# Minibinder design against a Pseudomonas DUF3077 domain-containing protein

Target sequence: MSFDDSEPVDNANHVAVLQVELATTLLRREWKKVLQAIERAPNQKMLVHTASVAHGFALGLLAGEIITTRGYQAMTALISKAELMMHAELSSKSK

Starting design, a 90-residue minibinder: DLFEEFLEEIEDEDVKKKAFSYYHNGDVFGRLKGLLLLIRLGTPKAAKNIRKLIKKFLEIIKEFPDNYKEAYEEMEELIEEVIEKAAKKE

This is the structural model for those sequences.
């Protein structure tokens, strides 16, 4: 294994970090929306696009000092997991 | 390049490495849209840094082909929101 494999337990830790760092209901709701858009991507092009939107959202929160580096790592881990799962799901579909 | 200078200021090496990776991979229009969504959240203490990033991404995407015209139009509307909010007192 050339990289740390993020198991479902690690996702629970990342979610907990974000519940603390995303201080407002509005921030938490908007974060859920950008993450859900990845899970609803209809094709690979939209998957790349929606993941990029989520990364931009996370980077902006970091740049604005709204989240810490730990919060940014939690977001990018969840984004990457969602993207990987959807990539596999979309690849398993026939045309 | 002011955007890369921002990324270089990140002290956590793992975060810096991931941020550079995400910056160089993926869809630049998507990343810009994600930044613009933050303006709706009304985060005034962070707005200056976010506006700097938006401006930098706008410079990058000026040279994209016409086939991205629809994405440009969507982003222009969000940018107009930012300008209107910045024009208000405080």
């Amino acid at each position: 294994m050339s990289f740390d494999d993020s198991e479902p337990v690690d996702n629970a830790n990342h979610v907990a970090v974000l519940q603390v760092e995303l201080a407002t209901t509005l921030l938490r709701r908007e974060w859920k929306k950008v993450l859900q858009a990845i899970e609803r991507a209809p094709n690979q092009k939209m998957l790349v696009h929606t993941a990029s939107v989520a990364h931009g959202f996370a980077l902006g929160l970091l740049a604005g000092e709204i989240i810490t580096t730990r919060g940014y790592q939690a977001m990018t881990a969840l984004i990457s997991k969602a993207e990987l799962m959807m990539h596999a799901e979309l690849s398993s579909k026939s045309k | 390049d002011l955007f890369e200078e921002f990324l270089e200021e990140i002290e956590d090496e793992d975060v810096k490495k991931k941020a550079f990776s995400y910056y160089h991979n993926g869809d630049v229009f998507g990343r810009l849209k994600g930044l613009l969504l933050l303006i709706r959240l009304g985060t005034p203490k962070a707005a200056k840094n976010i506006r700097k990033l938006i401006k930098k991404f706008l410079e990058i995407i000026k040279e994209f082909p016409d086939n991205y015209k629809e994405a440009y139009e969507e982003m222009e509307e969000l940018i107009e929101e930012v300008i209107e909010k910045a024009a208000k007192k405080e």

The site centres on the target helix running from H49 to G64, where G56, G60 and A63 leave shallow patches among the larger V53, F57, L59 and L61. Around it lie helical L26, L27, E30 and V34, the loop holding E65, I66 and T68, and the helix bearing T69 and Y72.

All structures and binding effects here come from computational prediction, not from experiments. Each step makes substitutions in the working design, the best binder so far, and is compared with it.

Step 1. Y22→F and L41→S. Y22, in binder helix 2, lies against target H55 and T76 and hydrogen-bonds to S80. L41, in helix 3, nestles among target L26, L27, E30 and F57. Predicted affinity for the target worsens, and the variant cannot be placed with confidence. Phenylalanine lacks the bonding hydroxyl and serine gives up a hydrophobic contact surface, so either could be responsible.

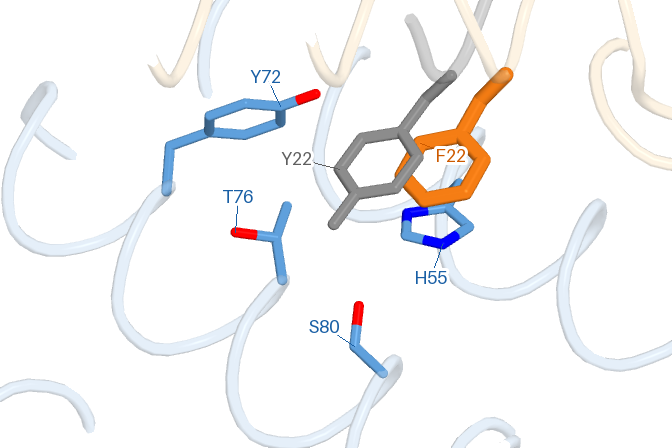
Y22→F beside target H55, Y72, T76 and S80, with the old side chain gray, the new one orange and target residues blue. Dashes in these pictures mark polar contacts in a single prediction; only those that persist from model to model count as bonds in the text.

Step 2. K18→E and G30→F. K18, in helix 2, grazes target T76, while G30, in helix 3, just reaches target H49, S52 and V53. In this variant the modelled interaction is weakened, and no reliable pose emerges. A phenyl ring may not fit where glycine sits so near the target helix, though the charge reversal could also contribute.

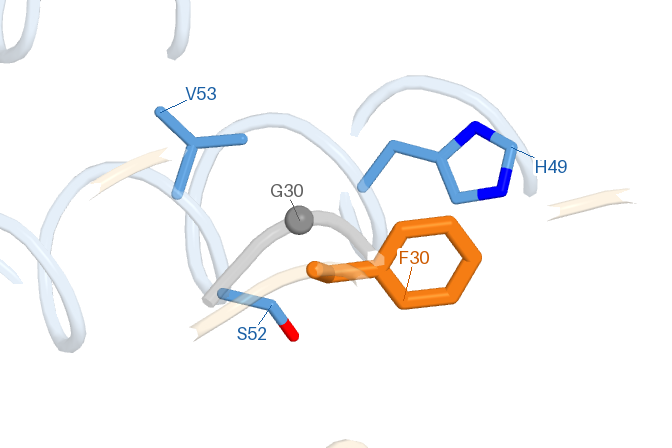
G30→F near target H49, S52 and V53.

Step 3. D14→V. The aspartate, in helix 2, only brushes target Q73. Predicted binding moves sharply upward, and this becomes the working design. Valine makes no lasting target contact, but the pose shifts: binder K45 forms a salt bridge with target E65, binder R31 settles on target G56, and binder D27 trades a hydrogen bond to target H49 for one to S52. The benefit seems indirect, perhaps from removing a charge at the rim and letting the binder reseat.

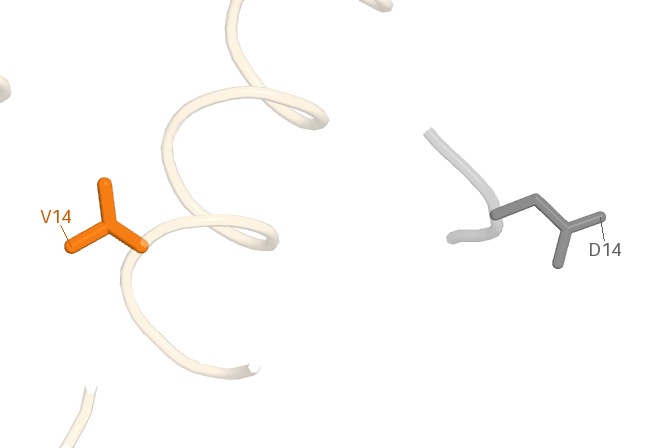
D14→V, with the old binder overlaid on the new pose and no target residue near enough to draw.

Step 4. V28→S and L37→I. V28, in the loop before helix 3, has no consistent target contact. L37, within that helix, lightly touches target V34 and V53. Predicted affinity worsens greatly, and the binder's placement is uncertain. Either a more polar loop or a differently branched helix residue might unsettle this segment.

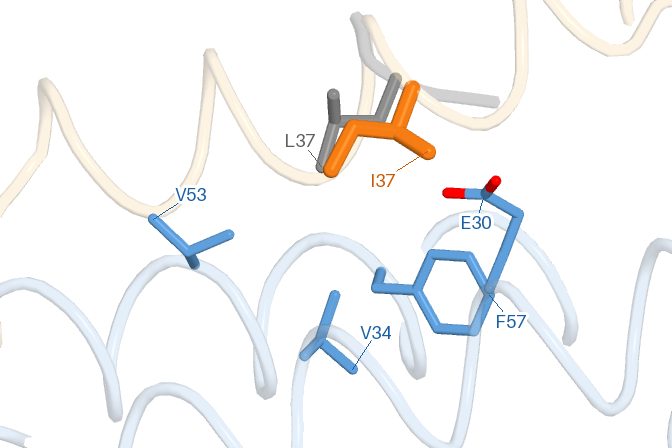
L37→I among target E30, V34, V53 and F57.

Step 5. L37→I alone, replacing the leucine that skims target V34 and V53. The modelled interaction is much weakened. Isoleucine rests on target F57, but the bonds from binder D27 to target S52 and from binder K45 to target E65 disappear. Branching close to the backbone may disturb how helix 3 sits in this particular design. V28→S is therefore not needed to explain step 4.

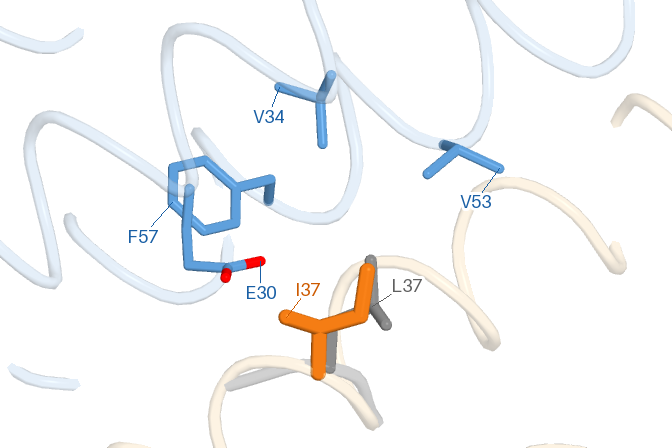
L37→I on its own, with target E30, V34, V53 and F57.

Step 6. G30→S and N49→E. G30 sits at the edge of contact with target H49, S52 and V53, and N49, in helix 4, hydrogen-bonds to the backbone of target A63. Predicted binding goes steeply downward, with no trustworthy pose. Glutamate cannot donate a hydrogen bond as asparagine can, and even serine may crowd position 30. Both glycine replacements come with a second substitution, so crowding remains a guess.

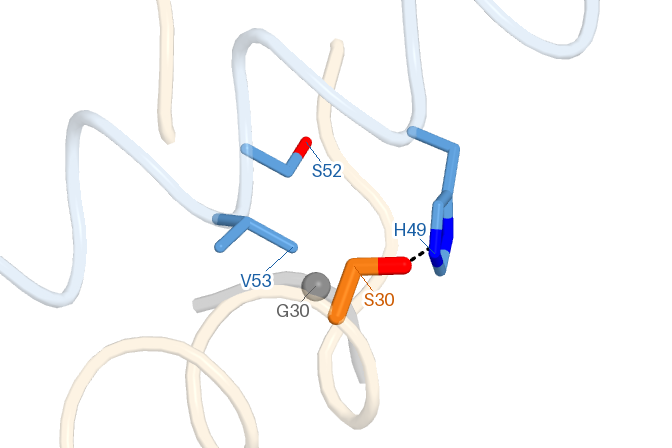
G30→S near target H49, S52 and V53.

Step 7. K33→P and L35→M, both in helix 3. K33 leans on target V53, and L35 makes glancing contact with target G56, F57, L59 and G60. Predicted affinity worsens greatly, and the complex is not confidently modelled. Proline is the likelier cause, since it disrupts helical hydrogen bonding, but methionine is not tested separately.

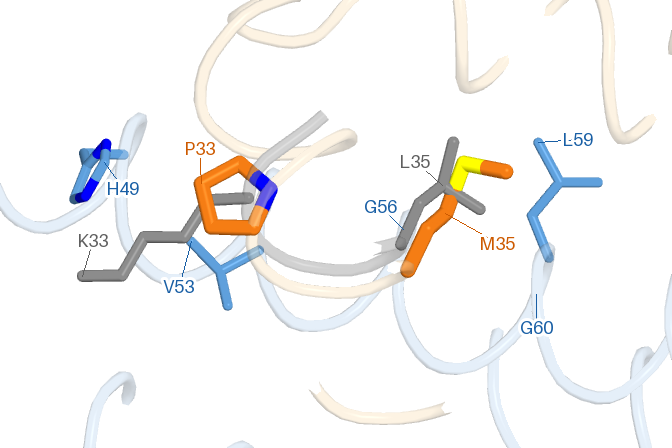
K33→P and L35→M opposite target H49, V53, G56, L59 and G60.

Step 8. D12→N and L38→V. D12, in a loop, has no regular target contact in the working design. L38, in helix 3, covers target F57, G60 and L61. The modelled interaction is strengthened, and both substitutions are carried forward. N12 stays clear of the target, and V38 keeps the leucine's partners. Binder L35 now presses on target L59 and binder L41 on target F57, while the contacts of binder D27 with target S52 and binder A46 with target I66 lapse. A shorter side chain over target G60 may let the helices nest more closely, although the lost charge at position 12 could share the credit.

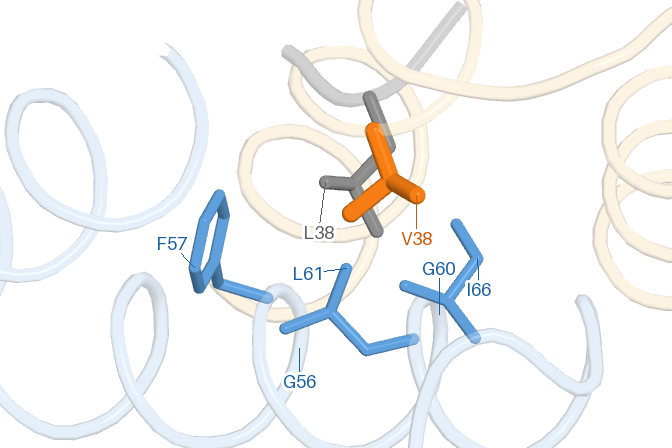
L38→V against target G56, F57, G60, L61 and I66.

Step 9. V82→A. In the working design this helix 5 valine sits against target L59, L62 and A63. Predicted binding drops steeply. Alanine retains only a faint touch on target L59, which suggests that valine's extra methyl groups are needed to fill this hydrophobic patch.

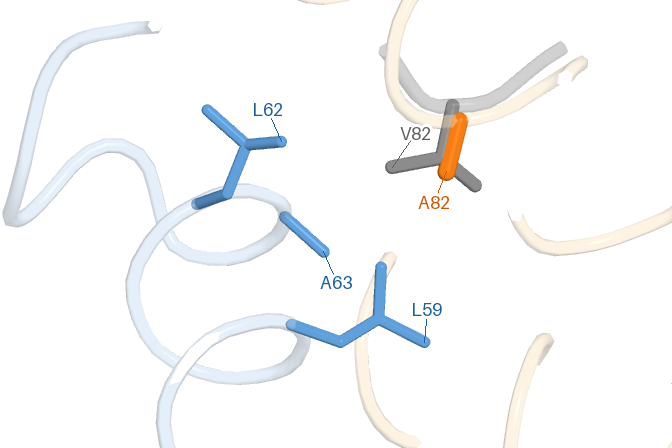
V82→A facing target L59, L62 and A63.

Step 10. R31→F. The arginine, in helix 3, lies across target G56. Predicted affinity worsens. Phenylalanine touches target H55 as well as G56, so lost contact is not the explanation. This spot may prefer a flexible, polar side chain to a rigid ring.

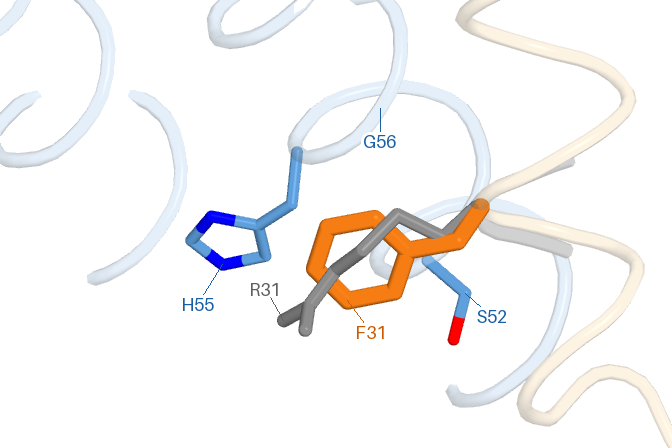
R31→F beside target S52, H55 and G56.

Step 11. D27→Y and L53→W. D27, in the loop before helix 3, now only grazes target H49, while L53, in helix 4, rests on target L59. The modelled interaction is greatly weakened. Y27 brushes target S52, and W53 has no stable target contact. Binder Y22 and Y23 reach target K45 and V48 respectively, but binder L41 leaves target L27 and F57, and binder A46 leaves target G64. The bulky rings may lever the binder off its central contacts.

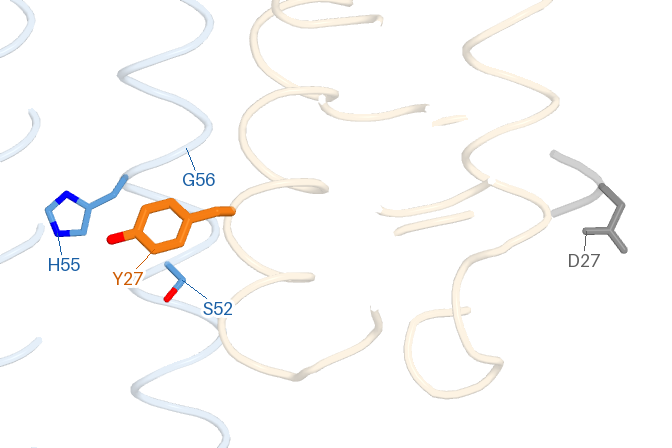
D27→Y near target S52, H55 and G56, with the old binder overlaid on the new pose.

Step 12. L41→M and E90→L. L41 fits among target L26, L27, E30 and F57. E90, the binder's C-terminal residue, lies against target T68 and T69 and hydrogen-bonds to the side chain and backbone of T69. Predicted binding falls sharply. Methionine keeps the same partners, whereas L90 loses hold of the target and binder F57 parts from target L59. Losing the polar anchor is the more visible explanation, though neither substitution is isolated.

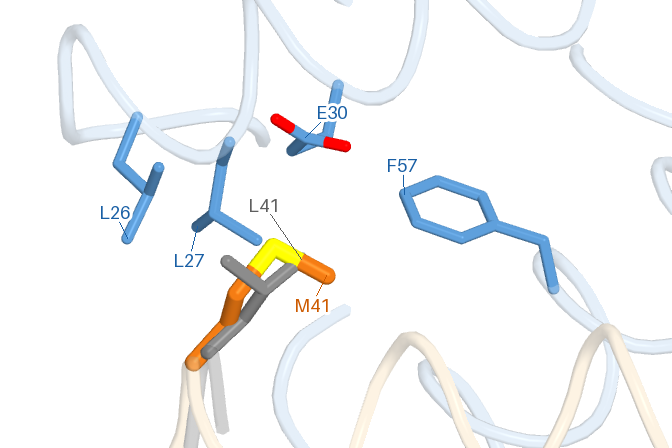
L41→M among target L26, L27, E30 and F57.

Step 13. K18→H and R31→E. K18 no longer contacts the target consistently, and R31 lies over target G56. Predicted affinity is roughly maintained, and the working design stays as it is. H18 is also out of contact, while E31 rests on target S52. Together with step 10, this suggests that position 31 needs flexibility or polarity more than positive charge.

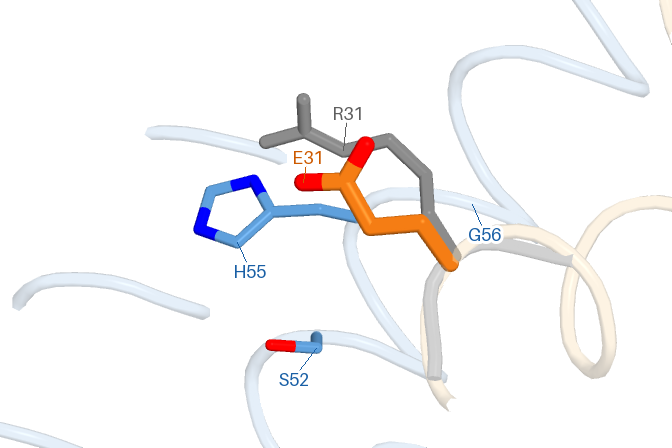
R31→E beside target S52, H55 and G56.

Step 14. K18→H and L37→I. K18 is clear of the target, and L37 now sits on target F57. The modelled interaction is about preserved, and neither substitution is adopted. H18 remains out of contact and I37 stays on target F57. Binder F29 gains target H49, while binder L41 loses target L27. The same isoleucine is costly in step 5, so its effect appears to depend on context, possibly the smaller neighbour V38 or the accompanying histidine.

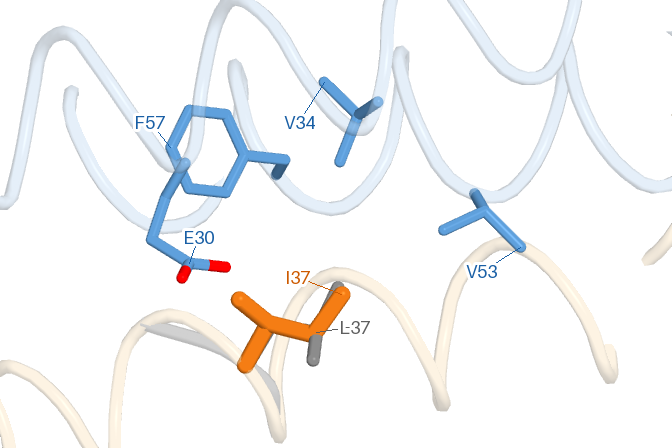
L37→I with target E30, V34, V53 and F57.

Step 15. L53→A, at the helix 4 leucine that meets target L59. Predicted binding heads sharply downward. Alanine makes no lasting target contact and the pose shifts, separating binder N49 from the target A63 backbone, binder I50 from target G60 and binder F57 from target L59. The leucine probably helps seat the whole of helix 4.

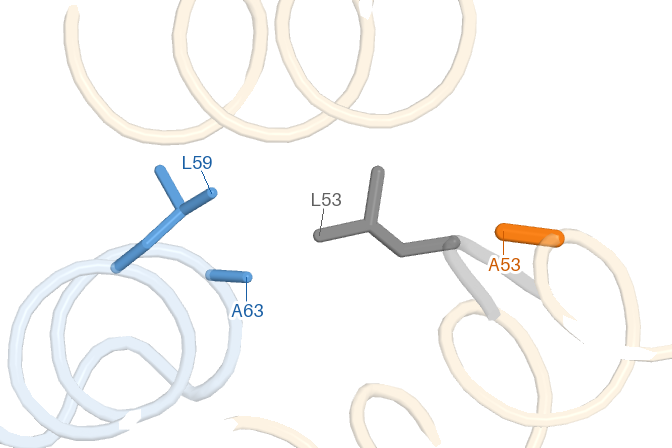
L53→A opposite target L59 and A63.

Step 16. Y68→F. This helix 5 tyrosine has no persistent contact with the target. Predicted affinity worsens. Phenylalanine has none either, and binder A46 regains target I66. The contacts do not explain the decline, though the hydroxyl might support the binder's own fold.

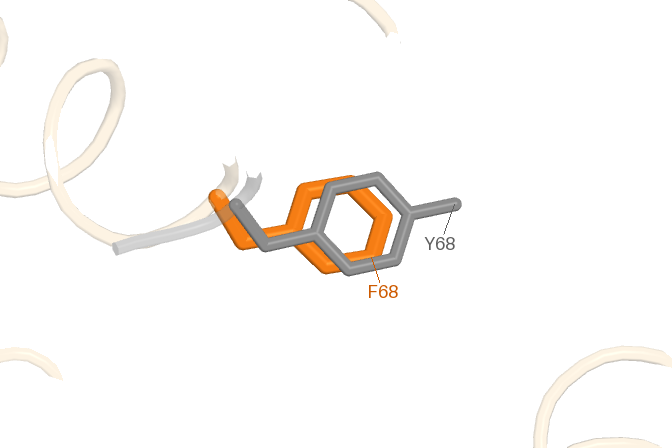
Y68→F, with no target residue near enough to draw.

Step 17. D27→Y alone, replacing the loop aspartate that skims target H49. The modelled interaction is much weakened. Tyrosine lands on target H55 and the pose shifts. Binder Y22 reaches target K45, but the binder's own K45 loses target E65, its N49 loses the target A63 backbone, and its F57 loses target L59. The short aspartate may shape the loop, or the ring may draw the binder out of position. Either way, this substitution could account for step 11 without the tryptophan.

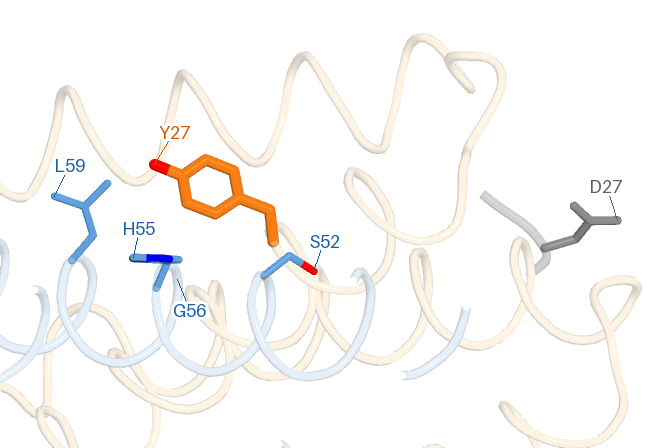
D27→Y near target S52, H55, G56 and L59, with the old binder overlaid on the new pose.

Step 18. G26→H and I83→Y. G26, in a loop, hydrogen-bonds through its backbone to target H49, and I83, in helix 5, touches target Y72. Predicted binding stays about level, and the working design is unchanged. H26 has no dependable target contact, while Y83 spreads over target L62, T69, Y72 and Q73 and hydrogen-bonds to Q73. A gain at one position may offset a loss at the other, or both may matter little.

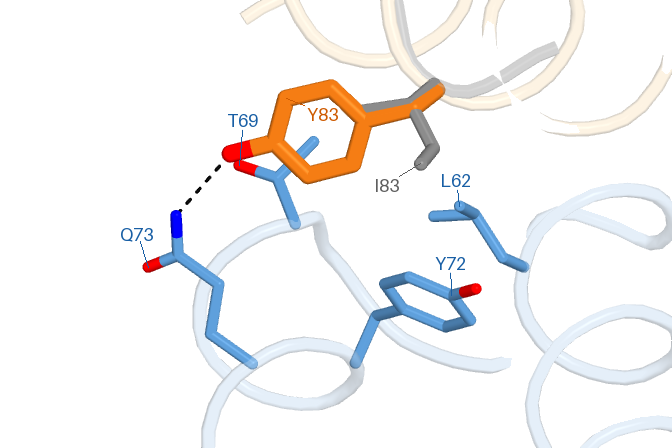
I83→Y against target L62, T69, Y72 and Q73.

Step 19. D27→E and L53→N. D27 is in marginal contact with target H49, and L53 lies on target L59. Predicted affinity worsens greatly. The binder adopts a different pose, with E27 on target S52 and N53 making no consistent contact. Polar asparagine is a poor partner for target L59, but position 27 is also sensitive by itself, so the effects cannot be separated.

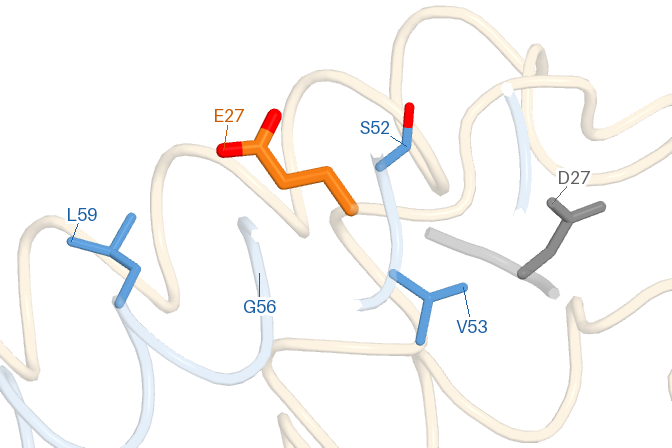
D27→E near target S52, V53, G56 and L59, with the old binder overlaid on the new pose.

The best design overall is the one from step 8, carrying D12→N, D14→V and L38→V. Its predicted binding is far better than that of the starting design, and its interface is modelled with confidence.

Final sequence: DLFEEFLEEIENEVVKKKAFSYYHNGDVFGRLKGLLLVIRLGTPKAAKNIRKLIKKFLEIIKEFPDNYKEAYEEMEELIEEVIEKAAKKE

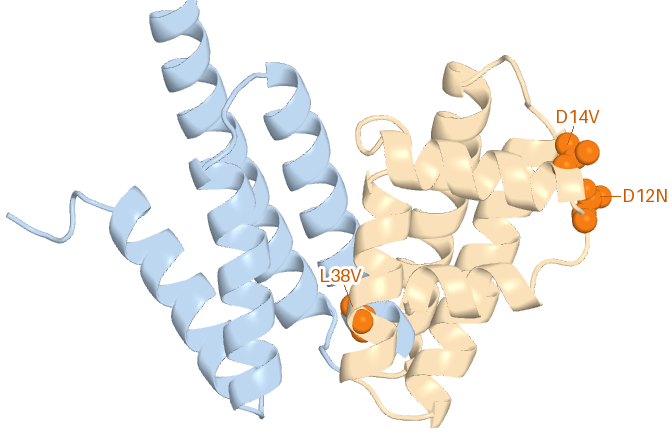
The final complex, with the target pale blue, the binder pale orange and side chains that differ from the start as orange spheres.

The predictions favor a close hydrophobic fit along the target's central helix. Binder L35, L53, F57, I79 and V82 gather around target L59, while binder L37, V38 and L41 cover target F57. Medium-sized aliphatic side chains suit binder positions 53 and 82, where alanine alone causes large predicted losses. Compact valine appears to suit position 38, over target G60.

At the rim, the modelled complex uses polar anchors: binder K45 and K89 pair with target E65, binder N49 bonds to the target A63 backbone, and binder E90 bonds to target T69. None is tested singly, but all seem worth retaining. The predictions also favor valine over aspartate at binder position 14, a flexible polar residue at 31, aspartate at 27, tyrosine at 68 and, tentatively, glycine at 30.

They argue against aromatic rings at binder positions 27 and 31, against shrinking the hydrophobic side chains around target L59, and probably against proline in helix 3. A new contact at the edge is of little predicted value if it costs the fit along the central helix.